Interviewer: The target is a CinA C-terminal domain-containing protein from Alphaproteobacteria.

Target sequence: MLDDDTLALAARALDTLRARKHRVVTAESCTGGLVAAALTAQPGSSDVVEGGFVTYSNALKETILIVGGTTLARKGAVSEETAVEMVFGALQAAPNATIAVSLTGIAGPAGGTDAKPVGTVCIACLSGTNAPHVETCHFPGDRAAIRQAAVRRALELLIQS

Starting nanobody sequence: QLQLQESGPGLVKPSETLSLTCTVSGGSVININEYWGWIRQPPGKGLEWIGDIVNGVLAKYNPSLENRVTISVDTSKNQFSLKLSSVTAADTAVYYCARLRRLPRGLYEVLVRGQGTLVTVSS

Predicted complex (target, then binder):
């Protein structure tokens, strides 16, 4: 699931976060906790990783990460708006964290639409008091490939933050 | 000690814009994970959340008001503000600025509140 290149990227993300004195919290949906797993696979990660939320259902996004019901109704769970609300909710729920990354998407093989095909993943990253970064990605391949690509992109955003 | 003080006109004519400012002292209006917002209480009714803003950039508003409301932050003055356009008599209320925590389903928790200011909408 997590290949050596992804684990190396996670190590770089931790080094970057440590140098910047960040504590990271994750808010994952389609990746099922794989971002947190990649980060915590590194020895010494506890000085940087606060933890993570796996809000797989819309109900859990609402109750744990305070994603708005109107946002889910109007834009869907897989949307930049939802991804942004997930990072704000994660930081509210994890007051010791200073940076959050969120992922919500359609890993397949089912669940895609014409507007949001399989492989659509919205990823947000919020560092401190900055404006959130958010992007919509379109990853090729099967469910496993889409999930690993999403994990790698989240780790890159933590490095770039 | 964190303190919040509302300021602005107490009388606004129908169809005009209600404009209020909240001055924050004893803390910064830009802090990580701090939500700054406005609530109001119309005569004889319960409190109504108007909206809030976090990090000076992500505002959320009560859906019933969202087309008429803007909340913004002035970091140089350590203030945040409310503009509510096209007011009617229904907008007459005591307005409070507050530090809030968002809760599910559009609920909120007031952590710190100002004294409140009555705004009357009248011809």
């Amino acid at each position: 699931m997590l290949d050596d290149d992804t684990l190396a990227l996670a190590a770089r993300a931790l080094d970057t976060l440590r140098a910047r004195k960040h504590r990271v919290v994750t808010a994952e949906s389609c990746t099922g906790g794989l971002v947190a797993a990649a980060l915590t696979a590194q020895p010494g990660s506890s000085d940087v990783v606060e933890g993570g939320f796996v809000t797989y259902s819309n109900a859990l996004k609402e109750t744990i990460l305070i994603v708005g019901g109107t946002t889910l109704a109007r834009k869907g769970a897989v949307s930049e708006e939802t991804a942004v609300e997930m990072v704000f909710g994660a930081l509210q729920a994890a007051p010791n964290a200073t940076i959050a990354v969120s992922l919500t998407g359609i890993a397949g093989p089912a669940g895609g639409t014409d507007a949001k095909p399989v492989g659509t993943v919205c990823i947000a990253c919020l560092s401190g008091t900055n404006a959130p970064h958010v992007e919509t990605c379109h990853f090729p391949g099967d469910r496993a490939a889409i999930r690993q690509a999403a994990v790698r992109r989240a780790l890159e955003l933590l490095i770039q933050s | 000690q964190l303190q919040l003080q509302e300021s602005g006109p107490g009388l606004v004519k129908p169809s005009e814009t209600l404009s209020l400012t909240c001055t924050v002292s004893g803390g910064s209006v830009i802090n990580i994970n701090e939500y700054w917002g406005w609530i109001r209480q119309p005569p004889g009714k319960g409190l109504e959340w108007i909206g809030d803003i976090v990090n000076g950039v992500l505002a959320k508003y009560n859906p019933s008001l969202e087309n008429r409301v803007t909340i913004s932050v002035d970091t140089s003055k350590n203030q945040f503000s409310l503009k509510l356009s096209s007011v009617t008599a229904a907008d007459t209320a005591v307005y409070y600025c507050a530090r809030l925590r968002r809760l599910p389903r559009g609920l909120y928790e007031v952590l710190v509140r100002g004294q409140g200011t009555l705004v009357t909408v009248s011809s």

Designer: Every structure and effect on binding here is computed rather than measured, so take each as a prediction that is presumably reasonable.

Interviewer: Numbering sequentially along each chain, the first step is Y35A, in the binder's CDR1. What happens?

Designer: Computed binding goes down, so the starting design remains the incumbent, our best so far. Tyrosine rests against target Q92, while alanine finds no lasting contact. Binder N33 also loses target L91, and binder I32 loses target G128, suggesting that the large ring helps seat its loop.

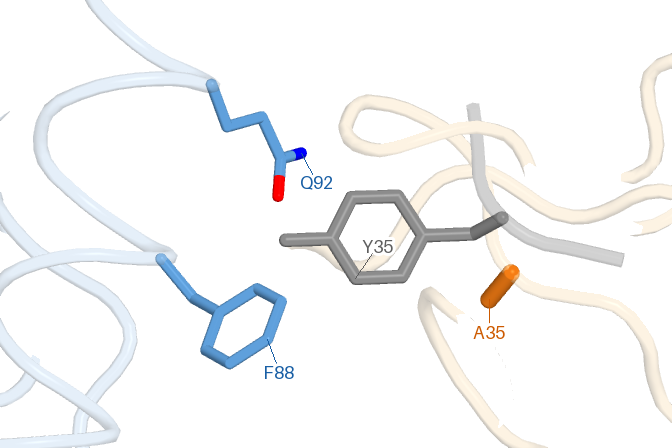
Binder Y35A near target F88 and Q92, with the old side chain gray, the new one orange and target residues blue. Throughout, dashed lines are the polar contacts of just the one model drawn; the discussion ignores those that don't recur across predictions.

Interviewer: What about I32M, in the same loop?

Designer: It raises computed binding and is carried forward. Methionine keeps isoleucine's contacts with target T98 and G128 and adds target L91, a hydrophobic surface that a longer, unbranched side chain may reach more easily. In CDR2, binder V57 gains target F88 and P132, and binder L58 gains target E85. Binder N33, however, loses its hydrogen bond to the target L91 backbone.

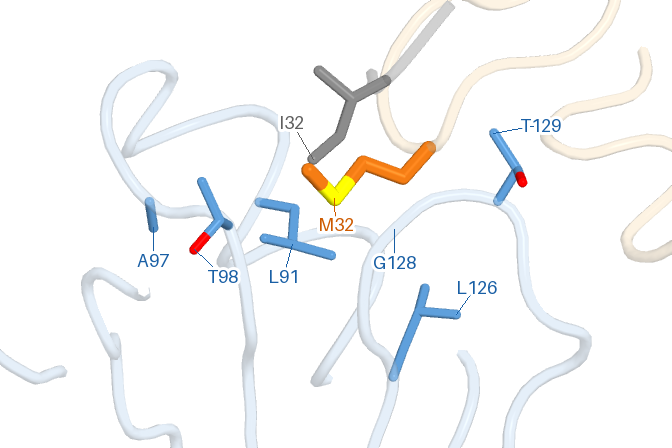
Binder I32M with target L91, T98 and G128.

Interviewer: How does P104N in CDR3 fare?

Designer: Computed binding falls, and proline stays. Its ring lies against target T63 and I66, whereas asparagine touches only T63. A polar amide is probably a poorer partner for that isoleucine, and proline's rigidity may also help shape the loop.

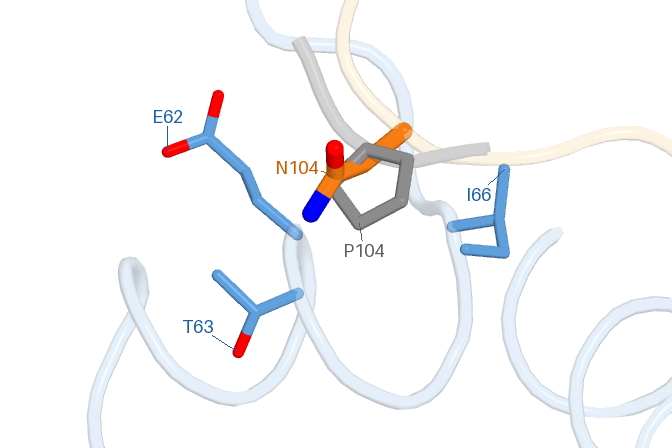
Binder P104N beside target E62, T63 and I66.

Interviewer: Back in CDR1, what does Y35I do?

Designer: It sends computed binding far down and is dropped. Tyrosine contacts target Q92, but with isoleucine the binder cannot be placed reliably, so there are no new contacts to interpret. Hydrophobic character alone apparently does not replace the aromatic side chain.

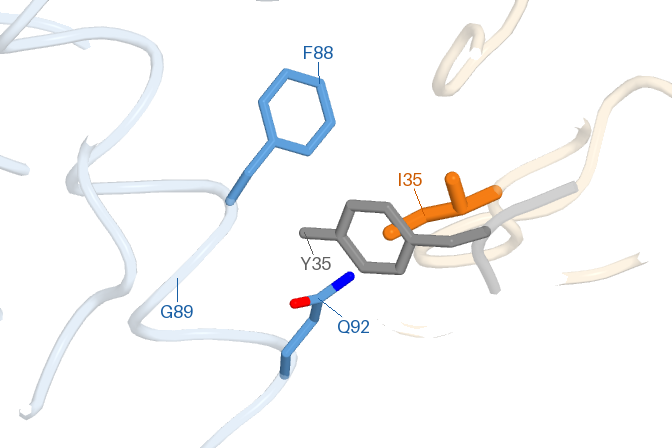
Binder Y35I with target F88, G89 and Q92.

Interviewer: And R101N, in CDR3?

Designer: Computed binding drops sharply, so arginine stays. It leans on target Q92, which the shorter asparagine only grazes. Binder M32 also loses target L91, and binder V57 loses target F88, although binder N33 picks up contacts. Arginine makes no salt bridge to the target here, so its reach may be what matters.

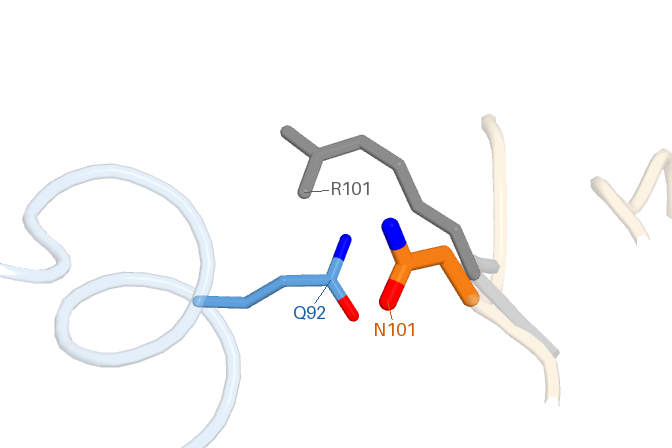
Binder R101N next to target Q92.

Interviewer: What comes of V57P, in CDR2?

Designer: A large fall in computed binding, which leaves the incumbent in place. Valine sits against target F88 and P132, while proline holds no consistent contact, and neighbouring binder L58 loses target E85. Proline is nonpolar too, but it restricts the backbone and may bend the loop away from this patch.

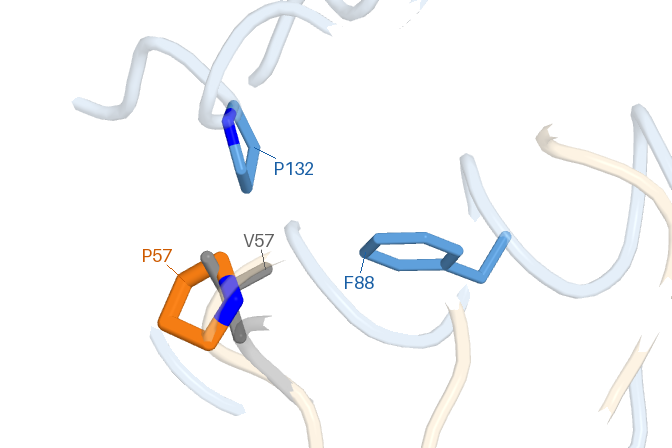
Binder V57P with target F88 and P132.

Interviewer: This step repeats Y35A, now on the design carrying I32M. What is the result?

Designer: Computed binding goes far down, and tyrosine is kept. The incumbent has that tyrosine against target Q92, but the alanine variant yields no trustworthy arrangement of the complex. With both alanine and isoleucine doing worse, I infer that the ring, its hydroxyl or both are important.

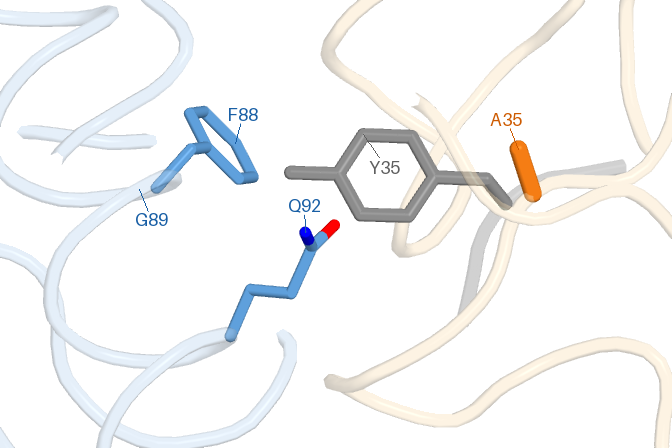
Binder Y35A with target F88, G89 and Q92.

Interviewer: What if binder position 32 changes again, with M32R?

Designer: That lowers computed binding, so methionine stays. Arginine keeps target T98 and forms a hydrogen bond to the target A97 backbone, but gives up target L91 and G128. Elsewhere, binder N33 regains its bond to the target L91 backbone, while binder N55 loses its bond to that of target N130. The new polar contacts seem not to repay the loss of methionine's nonpolar fit.

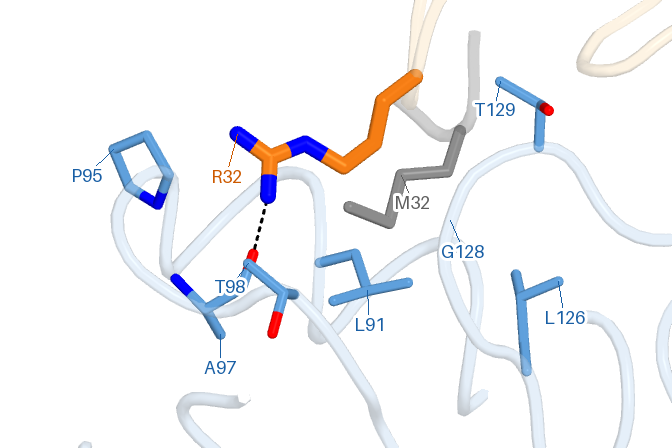
Binder M32R among target L91, A97, T98 and G128.

Interviewer: How about N55H, in CDR2?

Designer: Computed binding goes up, and the mutation joins I32M in the incumbent. Histidine preserves asparagine's contact with target F88 and its hydrogen bond to the target N130 backbone, and adds target L126 and T129. Binder M32 also gains target S127. The ring plausibly helps by offering more packing surface while still forming the bond.

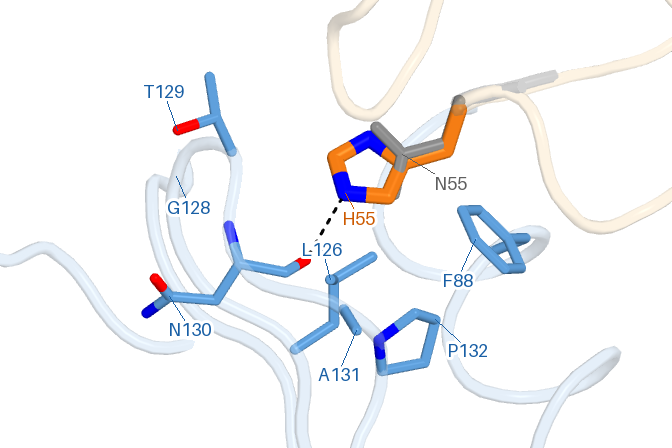
Binder N55H with target F88, L126, T129 and N130.

Interviewer: Further along CDR2, what does K60N do?

Designer: Computed binding is essentially unchanged, and the incumbent keeps lysine. Lysine has a hydrogen bond to target T71 and a salt bridge with target E85, whereas asparagine has no persistent partner. Binder I30 loses target T129 as well. The contacts don't explain why this costs so little, though polar pairs competing with water often bring little net gain.

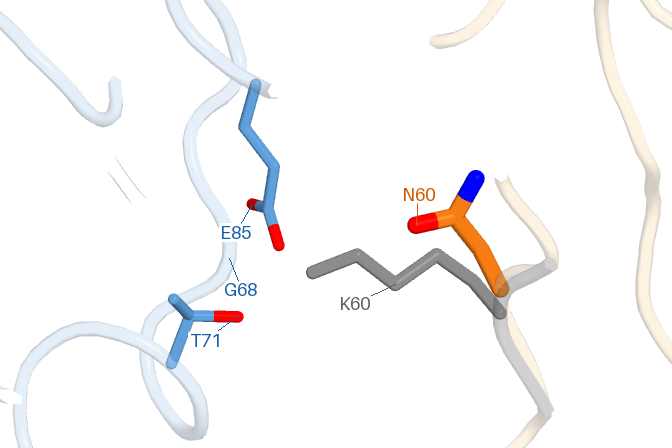
Binder K60N near target G68, T71 and E85.

Interviewer: Returning to binder position 55, what about H55Q?

Designer: Computed binding declines, so histidine remains. Glutamine keeps target F88 and the bond to the target N130 backbone, and even adds a bond to the target G128 backbone. But it loses the packing against target L126 and T129. Asparagine also lacks those contacts in its comparison with histidine, which supports the idea that the ring's fit is the advantage.

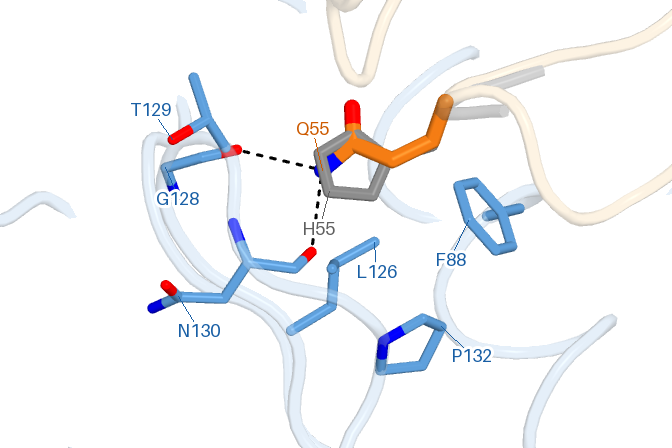
Binder H55Q with target F88, L126, G128, T129 and N130.

Interviewer: What happens with L58R, also in CDR2?

Designer: Computed binding goes down steeply, and leucine is retained. Both side chains touch target E85 and F88, and arginine adds a salt bridge with E85, yet binder V57 loses its contact with target F88. The contacts only partly account for so large a fall. A long, charged side chain may disturb the hydrophobic packing around that phenylalanine.

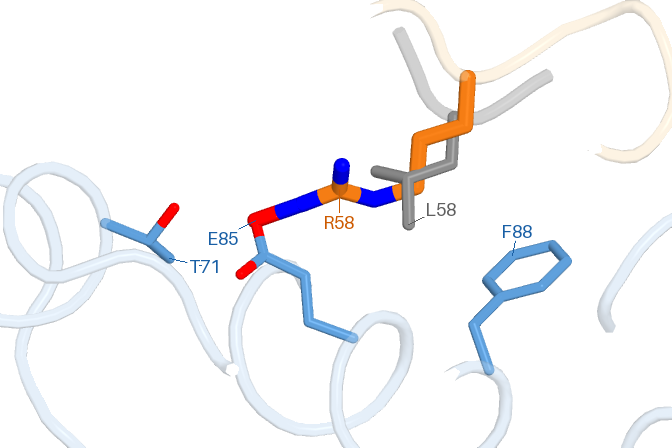
Binder L58R beside target T71, E85 and F88.

Interviewer: And the CDR1 mutation N33H?

Designer: Computed binding rises greatly, making this the new incumbent, with I32M and N55H retained. Asparagine at this stage merely touches target L91. Histidine lies against target L91 and P95 and is modelled with hydrogen bonds to the backbone of target L91, P95 and A97, although binder I30 loses target T129. A rigid ring bearing polar nitrogens seems well matched to this stretch of accessible backbone.

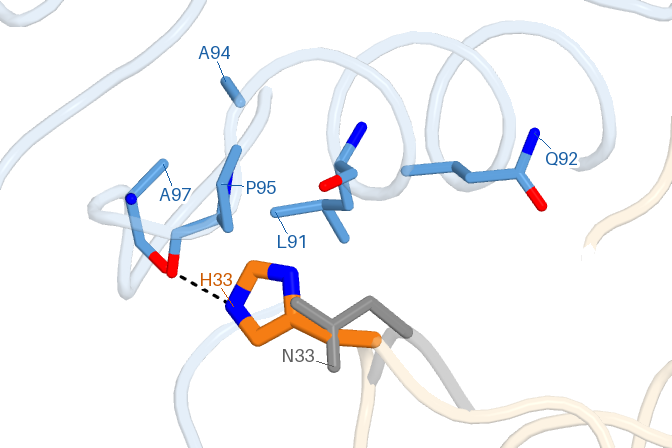
Binder N33H with target L91, P95 and A97.

Interviewer: What does V54S do in CDR2?

Designer: It brings computed binding far down, so valine stays. Serine still touches target F88, as valine does, and the losses appear elsewhere. Binder L58 and K60 lose their packing against target E85, and the binder's framework residue E66 loses its salt bridge with target R74. Valine's branched, nonpolar bulk may set how this side of the binder sits.

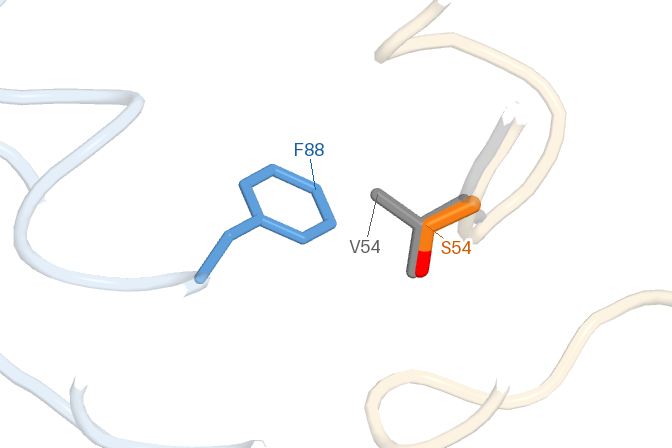
Binder V54S next to target F88.

Interviewer: How does R102Y in CDR3 turn out?

Designer: Computed binding is lower, and arginine stays. The hydrogen bond from this position's backbone to target Q92 survives, but tyrosine settles against Q92 in place of target I66. Binder K60 and R105 gain bonds to the target backbone, while binder Y35 loses its bond to the target F88 backbone and binder K60 loses target T71. The ring may be shifting the surrounding interface unfavorably.

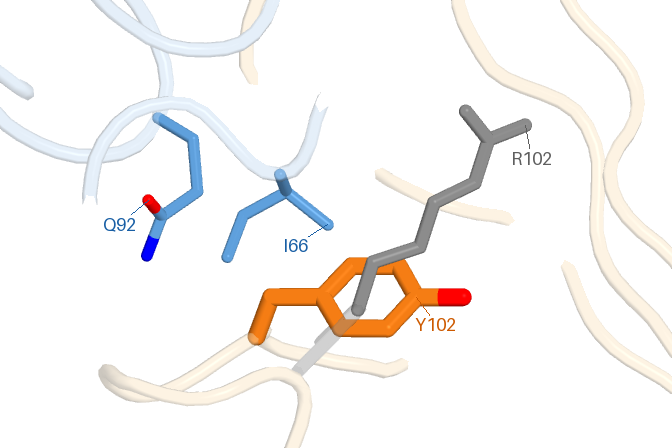
Binder R102Y with target I66 and Q92.

Interviewer: And H33M, back in CDR1?

Designer: Computed binding goes down, so histidine is kept. Methionine still touches target L91 and P95 but makes none of histidine's hydrogen bonds to the target backbone. Binder M32 also loses target G128, and binder Y35 loses its bond to target F88. Filling the space appears to be only part of what histidine contributes.

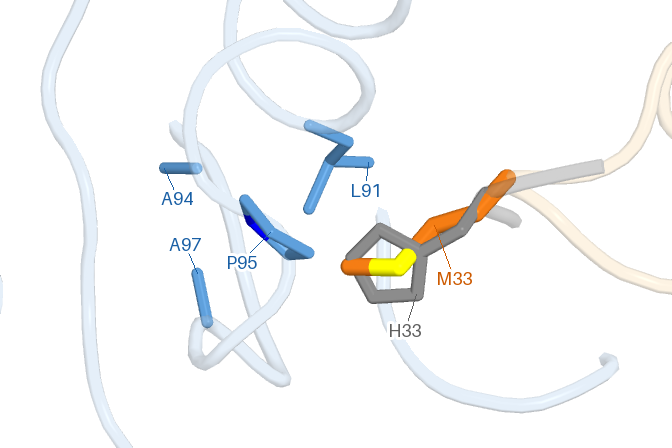
Binder H33M near target L91, A94, P95 and A97.

Interviewer: Which design is best overall?

Designer: The one carrying I32M, N33H and N55H. Its computed binding is far above the starting design's, and its interface is predicted with confidence.

Final sequence: QLQLQESGPGLVKPSETLSLTCTVSGGSVINMHEYWGWIRQPPGKGLEWIGDIVHGVLAKYNPSLENRVTISVDTSKNQFSLKLSSVTAADTAVYYCARLRRLPRGLYEVLVRGQGTLVTVSS

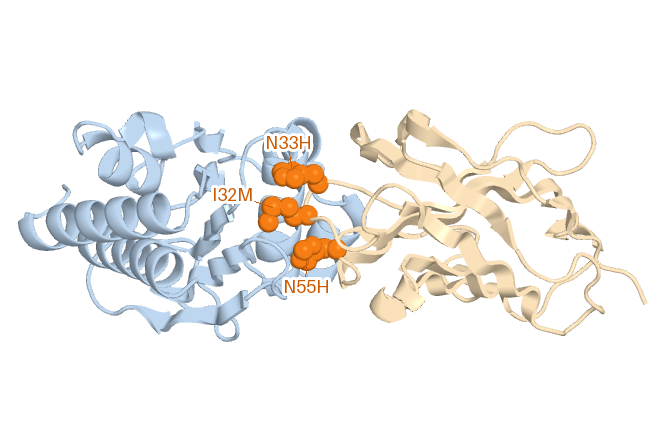
The whole final complex, with the target pale blue, the binder pale orange and side chains that differ from the start as orange spheres.

Interviewer: So what does this target want from a binder?

Designer: The predictions favor close packing around the target helix bearing F88, L91 and Q92, together with hydrogen bonds to the backbone there and in the nearby loops. Histidine supplies both at binder positions 33 and 55. Binder position 32 does best with a flexible, nonpolar methionine reaching target L91, and position 35 with tyrosine against target Q92.

Around target F88, they favor the hydrophobic side chains of binder V54, V57 and L58. In CDR3, they favor the long arginines at 101 and 102, against target Q92 and I66 respectively, and proline at 104, against target T63 and I66. Binder K60 looks more tolerant of change, despite its salt bridge.

The predictions argue against replacing the ring at binder position 35 with a smaller aliphatic group, shortening 101, or putting serine at 54, proline at 57 or arginine at 58. They also argue against trading packing for an extra polar contact: M32R, H55Q and L58R each add a hydrogen bond or salt bridge while packing is lost, and each lowers computed binding.